User: A loop phenylalanine, flanked by prolines, marks this site on a c-type cytochrome from Hyphomicrobiales. The binder is a helical miniprotein.

Target sequence: MTIVFSDVKTILDRIIGDWEVEHGRAPQLSTHSDNFGWSNRAQLLNSTARGRRLIQPEFVGSADASEANLIRVLTNGLPFVPRMPAGGPFLSDEEILTIKTWIESGAPE

Starting binder: QLIEDFYEFVSDQYLKFKESAKDFEEFVNDFVDAVSKSPFGRKFSFVKDFLDELRESAKESKGDFKEFERRMQKKMNEFTEKLYSIDEKELLR

Backbone model:
Amino acid sequence: MTIVFSDVKTILDRIIGDWEVEHGRAPQLSTHSDNFGWSNRAQLLNSTARGRRLIQPEFVGSADASEANLIRVLTNGLPFVPRMPAGGPFLSDEEILTIKTWIESGAPE
Amino acid sequence: QLIEDFYEFVSDQYLKFKESAKDFEEFVNDFVDAVSKSPFGRKFSFVKDFLDELRESAKESKGDFKEFERRMQKKMNEFTEKLYSIDEKELLR
């Protein structure tokens, strides 16, 4: 089964929607100066937050995809960045594995 | 929104002082000072709790920057869950 971008977008849209229901507002995931989002594959691959790429190009198609900043923040966080979405709800291990596998396989369309 | 703005500020200060500080102690002192003197530190009691956790992690890490980062990441996640369980109106007092 090949994981495609629309699978990843569905997961991300869902968790943001769940967060908005639980917290009564949209999360503030990026700064004004960041290019951030996942409206399409290119936007996600080029996304930055707080000056850092979410998916550093060296991890696309790599066995080390779990080191991508996106995977790290969804799993446990980065230094002084809490696990995302902040305060929960969080993605399941299966959903995180799906996104990791997408990156590992070359982030196909 | 207040909490997210605080964490963005903290992350920016972390990166700034990690790059500029000569050693671990200078980093901790500069970082704590910047957060304490910020508008967040003057207005909101949850920042005092954050600074207490930061100082404790620094002490427990015994000058090891990697250990400090590991301890703080764990504490950040625990602290964040507490903050998001509190009514935002209470945070604004």
């Amino acid at each position: 089964m090949t994981i495609v971008f629309s699978d990843v977008k569905t997961i991300l849209d869902r968790i943001i929607g769940d967060w908005e229901v639980e917290h009564g507002r949209a999360p503030q995931l990026s700064t004004h100066s960041d290019n951030f989002g996942w409206s399409n594959r290119a936007q996600l691959l080029n996304s930055t937050a707080r000056g850092r790429r979410l998916i550093q190009p060296e991890f696309v198609g790599s066995a080390d995809a779990s080191e991508a900043n996106l995977i790290r923040v969804l799993t446990n966080g980065l230094p002084f960045v809490p696990r995302m979405p902040a305060g929960g709800p969080f993605l399941s291990d299966e959903e995180i594995l799906t996104i990791k596998t997408w990156i590992e396989s070359g982030a196909p369309e | 929104q207040l909490i997210e703005d605080f964490y963005e500020f903290v992350s920016d200060q972390y990166l700034k002082f990690k790059e500029s500080a000569k050693d671990f102690e200078e980093f901790v002192n500069d970082f704590v000072d910047a957060v304490s003197k910020s508008p967040f530190g003057r207005k909101f009691s949850f920042v005092k709790d954050f600074l207490d956790e930061l100082r404790e992690s620094a002490k427990e890490s015994k000058g090891d920057f990697k250990e400090f980062e590991r301890r703080m990441q764990k504490k950040m996640n625990e602290f964040t869950e507490k903050l998001y369980s509190i009514d935002e109106k209470e945070l604004l007092r």

How do they meet?

Advisor: That residue, target Phe80, lies against binder Val10, Tyr14, Phe31, Phe50, Phe68, Met72 and Met76. All structures and outcomes here are computed, so experiments might tell a different story.

User: Binder Glu4 forms a salt bridge with target Arg25, Glu81 grazes target Phe90, and Tyr84 rests against target Trp19, His23, Ala86 and Gly87. Does combining p.Glu4Phe, p.Glu81Met and p.Tyr84Thr favour binding?

Advisor: It disfavours predicted binding, so the start remains the current lead. The variant cannot be placed reliably. Losing the charge pair or the ring could matter, but neither is isolated.

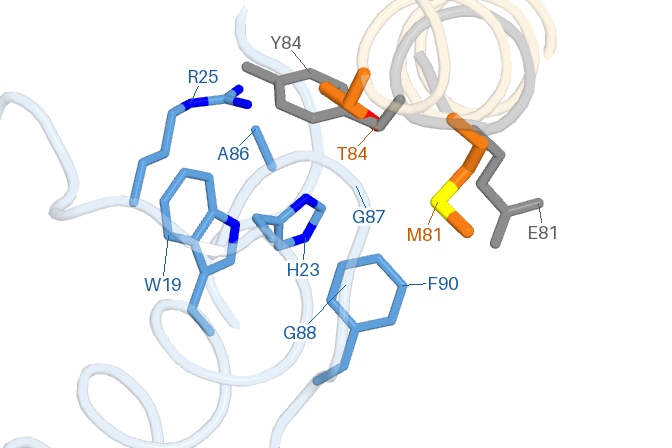
Swaps p.Tyr84Thr and p.Glu81Met near target Trp19, His23 and Phe90, with old side chains gray, new ones orange and target residues blue. Here and below, any dashes link polar atoms that lie close in one sampled model; a bond that most other predictions lack is treated as absent in the text.

User: Binder Ser11, in helix 1, brushes target Arg50, Phe80 and Val81. Would p.Ser11Asn mature affinity?

Advisor: Yes, predicted affinity rises greatly, and this becomes the current lead. Asn11 hydrogen-bonds to target Arg52 and the backbone of Arg50. Its longer amide probably reaches partners that serine cannot.

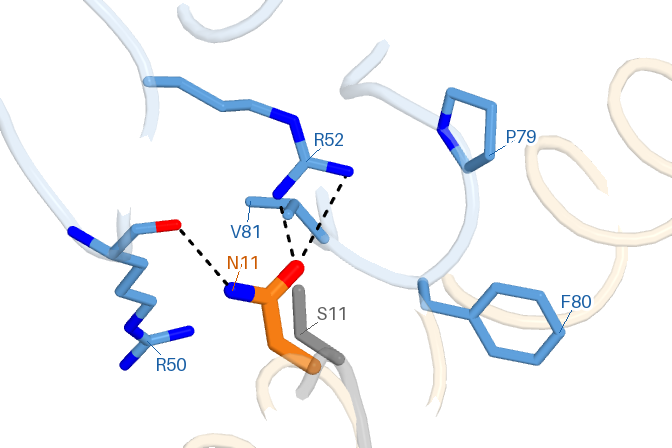
Swap p.Ser11Asn beside target Arg50, Arg52 and Phe80.

User: Binder Gln1 skims target Arg25 and Gln28. In helix 5, Thr80 meets target Pro82, and Tyr84 meets target His23, Ala86 and Gly87. Are p.Gln1Asn, p.Thr80Ser and p.Tyr84Phe together neutral?

Advisor: No, they are predicted to be very detrimental, and are dropped. Asn1 engages target Arg25 and Gln28, and Ser80 bonds to the target Gly87 backbone. Phe84 lies against target Trp19 and Ala86, leaving His23 and Gly87. Extra hydrogen bonds apparently guarantee little.

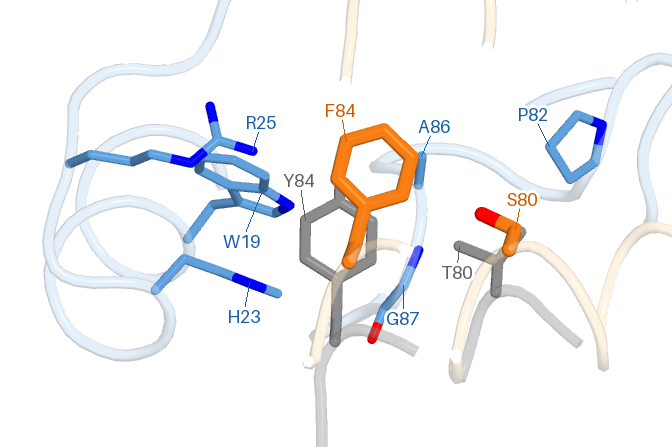
Swaps p.Tyr84Phe and p.Thr80Ser near target Trp19, Pro82 and Gly87, with the old binder overlaid on the new pose.

User: Binder Val35, in helix 2, has no steady target contact. Is binding better with p.Val35Leu alongside p.Gln1Asn and p.Tyr84Phe?

Advisor: Yes, it is predicted to be better, and all three join the current lead. Asn1 hydrogen-bonds to target Arg25 and, through its backbone, Gln28. Phe84 keeps tyrosine's contacts, while Leu35 stays off the target. Comparison with the previous variant suggests that keeping Thr80, adding Leu35, or both make the difference.

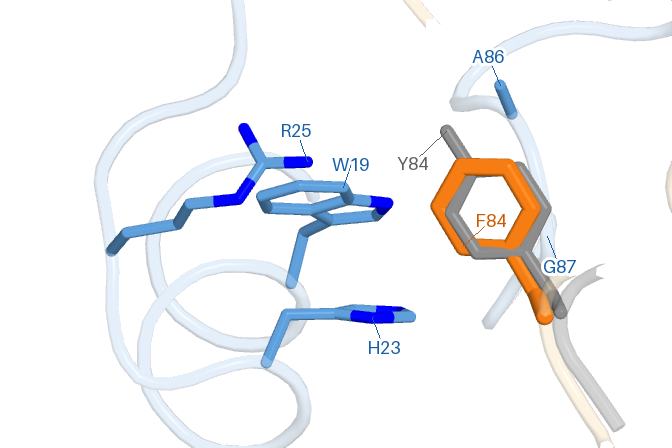
Swap p.Tyr84Phe near target His23, Ala86 and Gly87.

User: Binder Tyr14 leans on target Pro79 and Phe80. Does p.Tyr14Phe affect binding?

Advisor: It doesn't appear to in the predictions, so Tyr14 stays. Phenylalanine makes the same contacts, suggesting the hydroxyl contributes little.

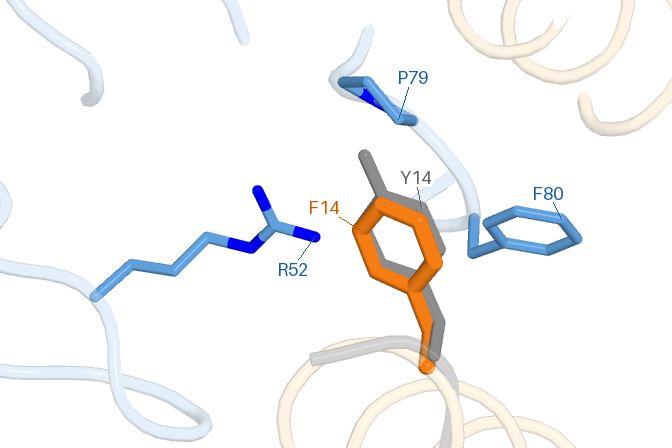
Swap p.Tyr14Phe beside target Pro79 and Phe80.

User: Binder Asn11 bonds to target Arg50 and Arg52, Thr80 touches target Pro82 and Ala86, and loop residue Asp23 has no steady partner. Does combining p.Asn11Ala, p.Asp23Ser and p.Thr80Ser favour binding?

Advisor: It strongly disfavours predicted binding, and the current lead stands. Ala11 cannot make the amide's hydrogen bonds, a likely cost. Ser80 may contribute too, trading target Ala86 for a bond to the Gly87 backbone.

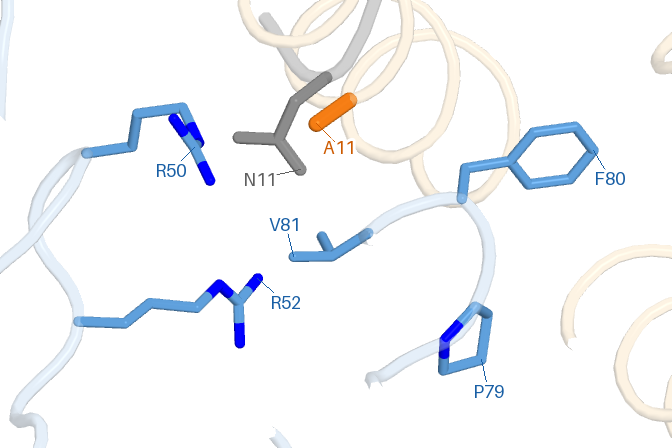
Swap p.Asn11Ala near target Arg50 and Arg52.

User: Binder Leu54, in helix 4, touches target Phe80, while Asp52 and Asp87 lack steady contacts. Would p.Asp52Lys, p.Leu54Val and p.Asp87Thr mature affinity?

Advisor: Yes, predicted affinity improves, and all three enter the current lead. Val54 only grazes target Phe80, Lys52 and Thr87 stay off the target, and binder Met76 gains contact with target Val81. The pocket may settle differently, or the reduced negative charge may help, but no swap can take the credit alone.

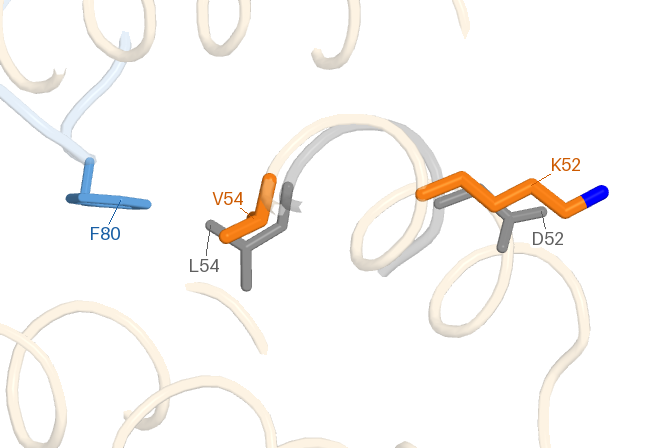
Swaps p.Leu54Val and p.Asp52Lys, shown with target Phe80.

User: Binder Lys16, in helix 1, makes no lasting target contact. Is p.Lys16Glu neutral?

Advisor: No, it is predicted to be highly detrimental, so Lys16 stays. Glu16 has no partner either, yet the pose shifts: binder Asn1 leaves target Arg25 and Gln28, and binder Glu4 reaches target His32. The charge reversal presumably acts indirectly.

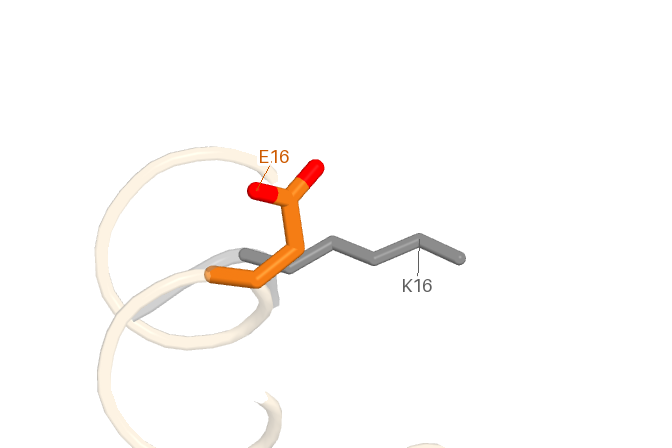
Swap p.Lys16Glu, with the old binder overlaid on the new pose and no target residue close enough to draw.

User: Binder Tyr7 rests on target Pro82, Tyr14 on target Pro79 and Phe80, and Glu69 on target Pro79. Is binding better with p.Tyr7Arg, p.Tyr14Phe and p.Glu69Asp?

Advisor: No, it is predicted to be far worse, with no trustworthy placement, so none is kept. Since p.Tyr14Phe was tolerated earlier, suspicion falls on the other swaps, which remove a ring or shorten a side chain beside target prolines.

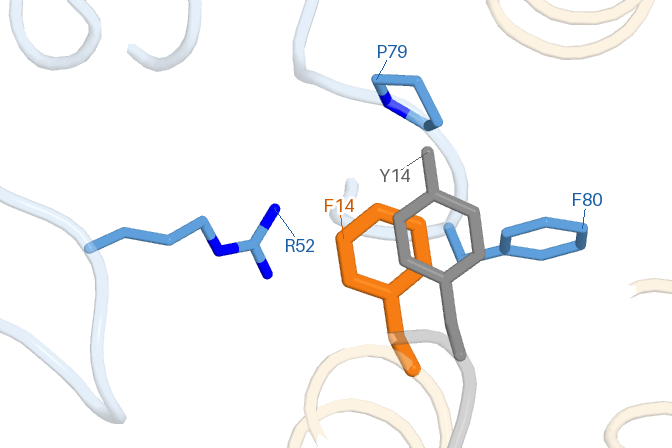
Swap p.Tyr14Phe near target Arg52, Pro79 and Phe80.

User: Binder Glu8 lies against target Thr31. Does p.Glu8Leu affect binding?

Advisor: It seems to: predicted binding weakens sharply, and Glu8 stays. Leu8 retains target Thr31 and adds Arg50, but binder Asn11 loses its hydrogen bonds. The branched side chain may disturb that neighbouring polar patch.

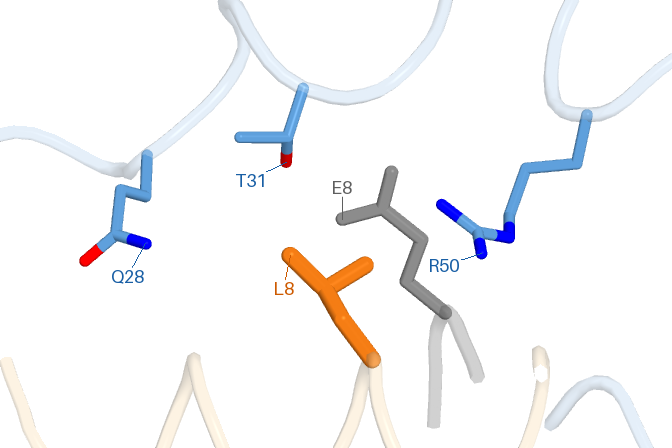
Swap p.Glu8Leu beside target Thr31 and Arg50.

User: Binder Glu25 and Glu60, unlike Glu8, lack steady contacts. Does combining p.Glu8Ala, p.Glu25Asp and p.Glu60Leu favour binding?

Advisor: Predicted binding is about the same, so the current lead is unchanged. Ala8 touches target Arg50 instead of Thr31, and the others remain off the target. Unless the swaps offset one another, leucine's bulk explains the previous result better than the lost charge does.

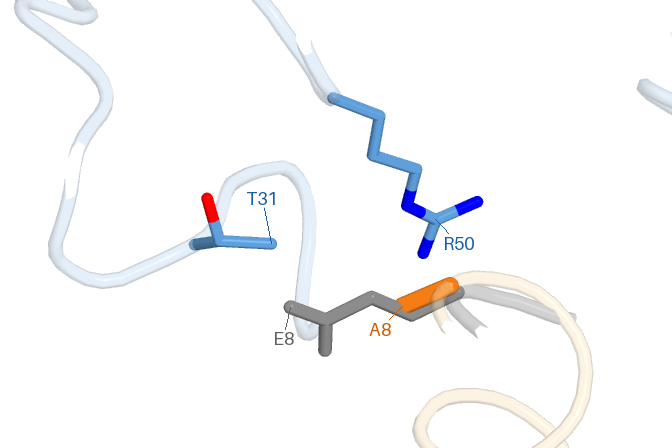
Swap p.Glu8Ala near target Thr31 and Arg50.

User: Binder Glu69, in helix 5, sits against target Pro79. Would p.Glu69Gln mature affinity?

Advisor: No, it severely erodes predicted affinity, so Glu69 stays. Gln69 still touches Pro79, but binder Leu15, Phe50 and Gln73 lose target Arg52, Phe80 and Leu78, respectively. The acid may help position the binder, though its own contact doesn't show how.

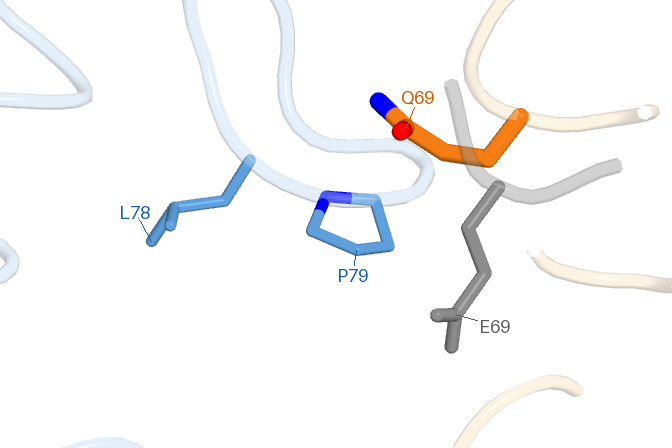
Swap p.Glu69Gln beside target Leu78 and Pro79.

User: Binder Asn11 bonds to target Arg50 and Arg52, Leu15 touches target Arg52, and Phe68 meets target Phe80. Are p.Asn11Glu, p.Leu15Tyr and p.Phe68Leu together neutral?

Advisor: No, the predicted loss is large, and they are dropped. Glu11 forms salt bridges with both arginines and Tyr15 reaches target Phe80, but Leu68 loses contact. Binder Asn1, Glu4 and Asp5 also lose polar links to target Arg25 or Gln28. The new charge pairs seemingly cannot compensate.

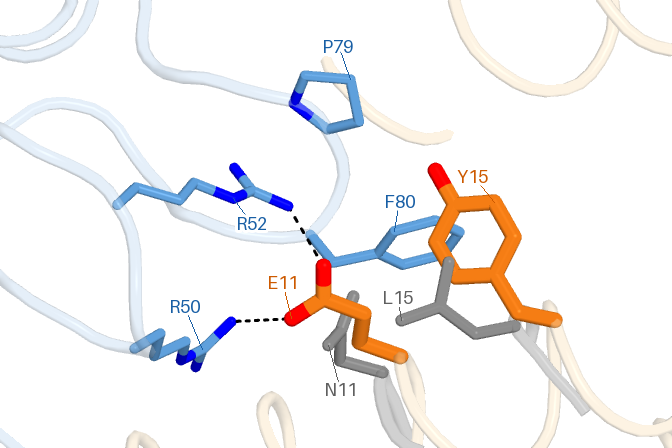
Swaps p.Asn11Glu and p.Leu15Tyr near target Arg50, Arg52 and Phe80, with the old binder overlaid on the new pose.

User: Binder Glu4 engages target Arg25 and Gln28, Gln73 touches target Gly77 and Leu78, and Phe84 meets target Trp19, His23, Ala86 and Gly87. Is binding better with p.Glu4Asp, p.Gln73Ala and p.Phe84Tyr?

Advisor: No, the prediction is much worse, and the current lead holds. Asp4 keeps the salt bridge but loses a hydrogen bond to the target Gln28 backbone, and Ala73 loses contact. Tyr84 preserves the ring's contacts, so the shortened side chains are likelier causes.

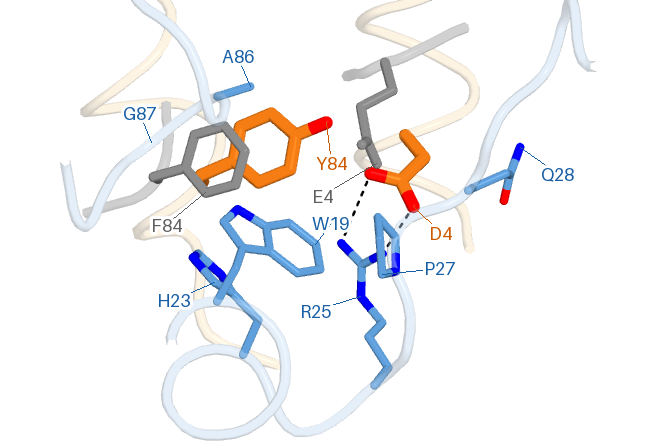
Swaps p.Phe84Tyr and p.Glu4Asp near target Trp19, His23, Arg25 and Gln28.

User: Starting from those same contacts at binder Glu4, Asn11 and Phe84, do p.Glu4Met, p.Asn11Ser and p.Phe84Leu affect binding?

Advisor: They seem to: predicted binding weakens greatly, so none is kept. Met4 meets target Pro82 instead of Arg25 and Gln28, Ser11 only brushes the target, and Leu84 retains just target Ala86. Any of these losses could contribute.

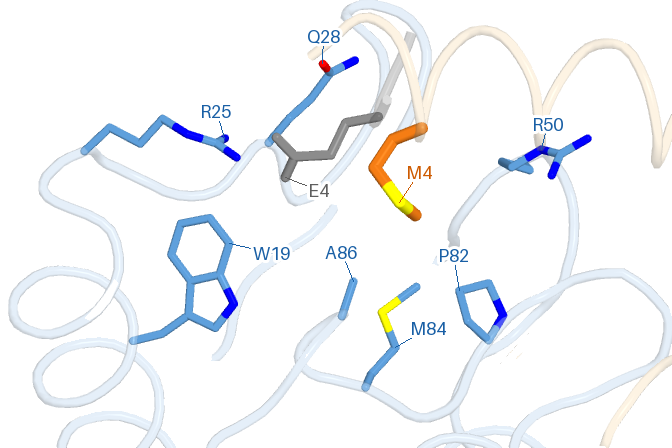
Swap p.Glu4Met near target Arg25, Gln28 and Pro82.

User: Binder Asn11 bonds to target Arg50 and Arg52, Asn77 bonds to the backbones of target Asn76 and Arg83, and Thr80 touches target Pro82 and Ala86. Does combining p.Asn11Trp, p.Asn77Lys and p.Thr80Tyr favour binding?

Advisor: It heavily disfavours predicted binding, and the variant is set aside. No dependable arrangement emerges. Larger side chains plausibly crowd these close contacts while removing the amides' hydrogen bonds.

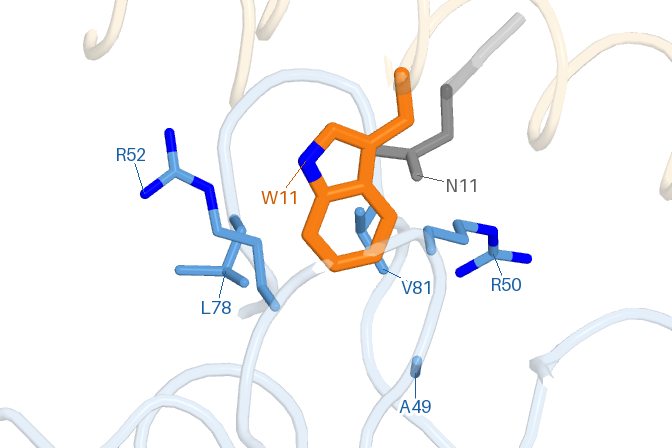
Swap p.Asn11Trp near target Arg50, Arg52 and Val81.

User: Which design comes out best?

Advisor: The current lead, carrying p.Gln1Asn, p.Ser11Asn, p.Val35Leu, p.Asp52Lys, p.Leu54Val, p.Tyr84Phe and p.Asp87Thr. Its interface is modelled confidently, and its predicted binding is far better than the start's.

Final binder: NLIEDFYEFVNDQYLKFKESAKDFEEFVNDFVDALSKSPFGRKFSFVKDFLKEVRESAKESKGDFKEFERRMQKKMNEFTEKLFSITEKELLR

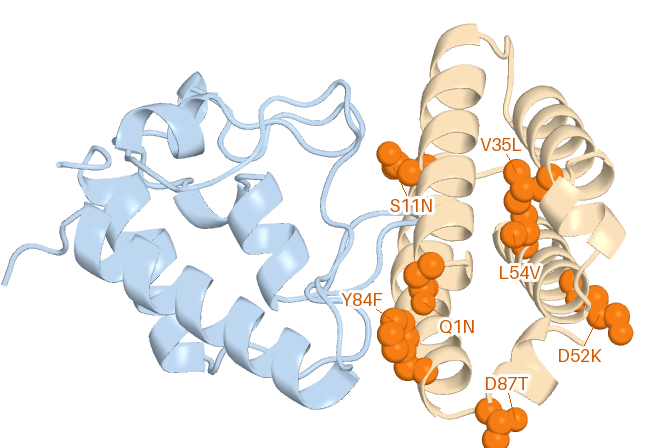
The final complex, with the target pale blue, the binder pale orange and side chains that differ from the start as orange spheres.

User: What does this target want from a binder?

Advisor: The predictions favour a hydrophobic pocket around target Phe80, built from binder positions 10, 14, 31, 50, 68, 72 and 76, with either tyrosine or phenylalanine at 14. The best-supported gain is binder Asn11, whose amide reaches target Arg50 and Arg52.

With less certainty, since these positions changed only in combinations, they favour binder Glu4 facing target Arg25, Tyr7 and Thr80 against target Pro82, Gln73 and Asn77 along the target loop, and an aromatic ring at 84 near target Trp19 and His23.

They argue against leucine at binder position 8, glutamate at 16 and glutamine at 69. Each weakens predicted binding on its own while contacts elsewhere are lost, so judge a swap by the whole interface.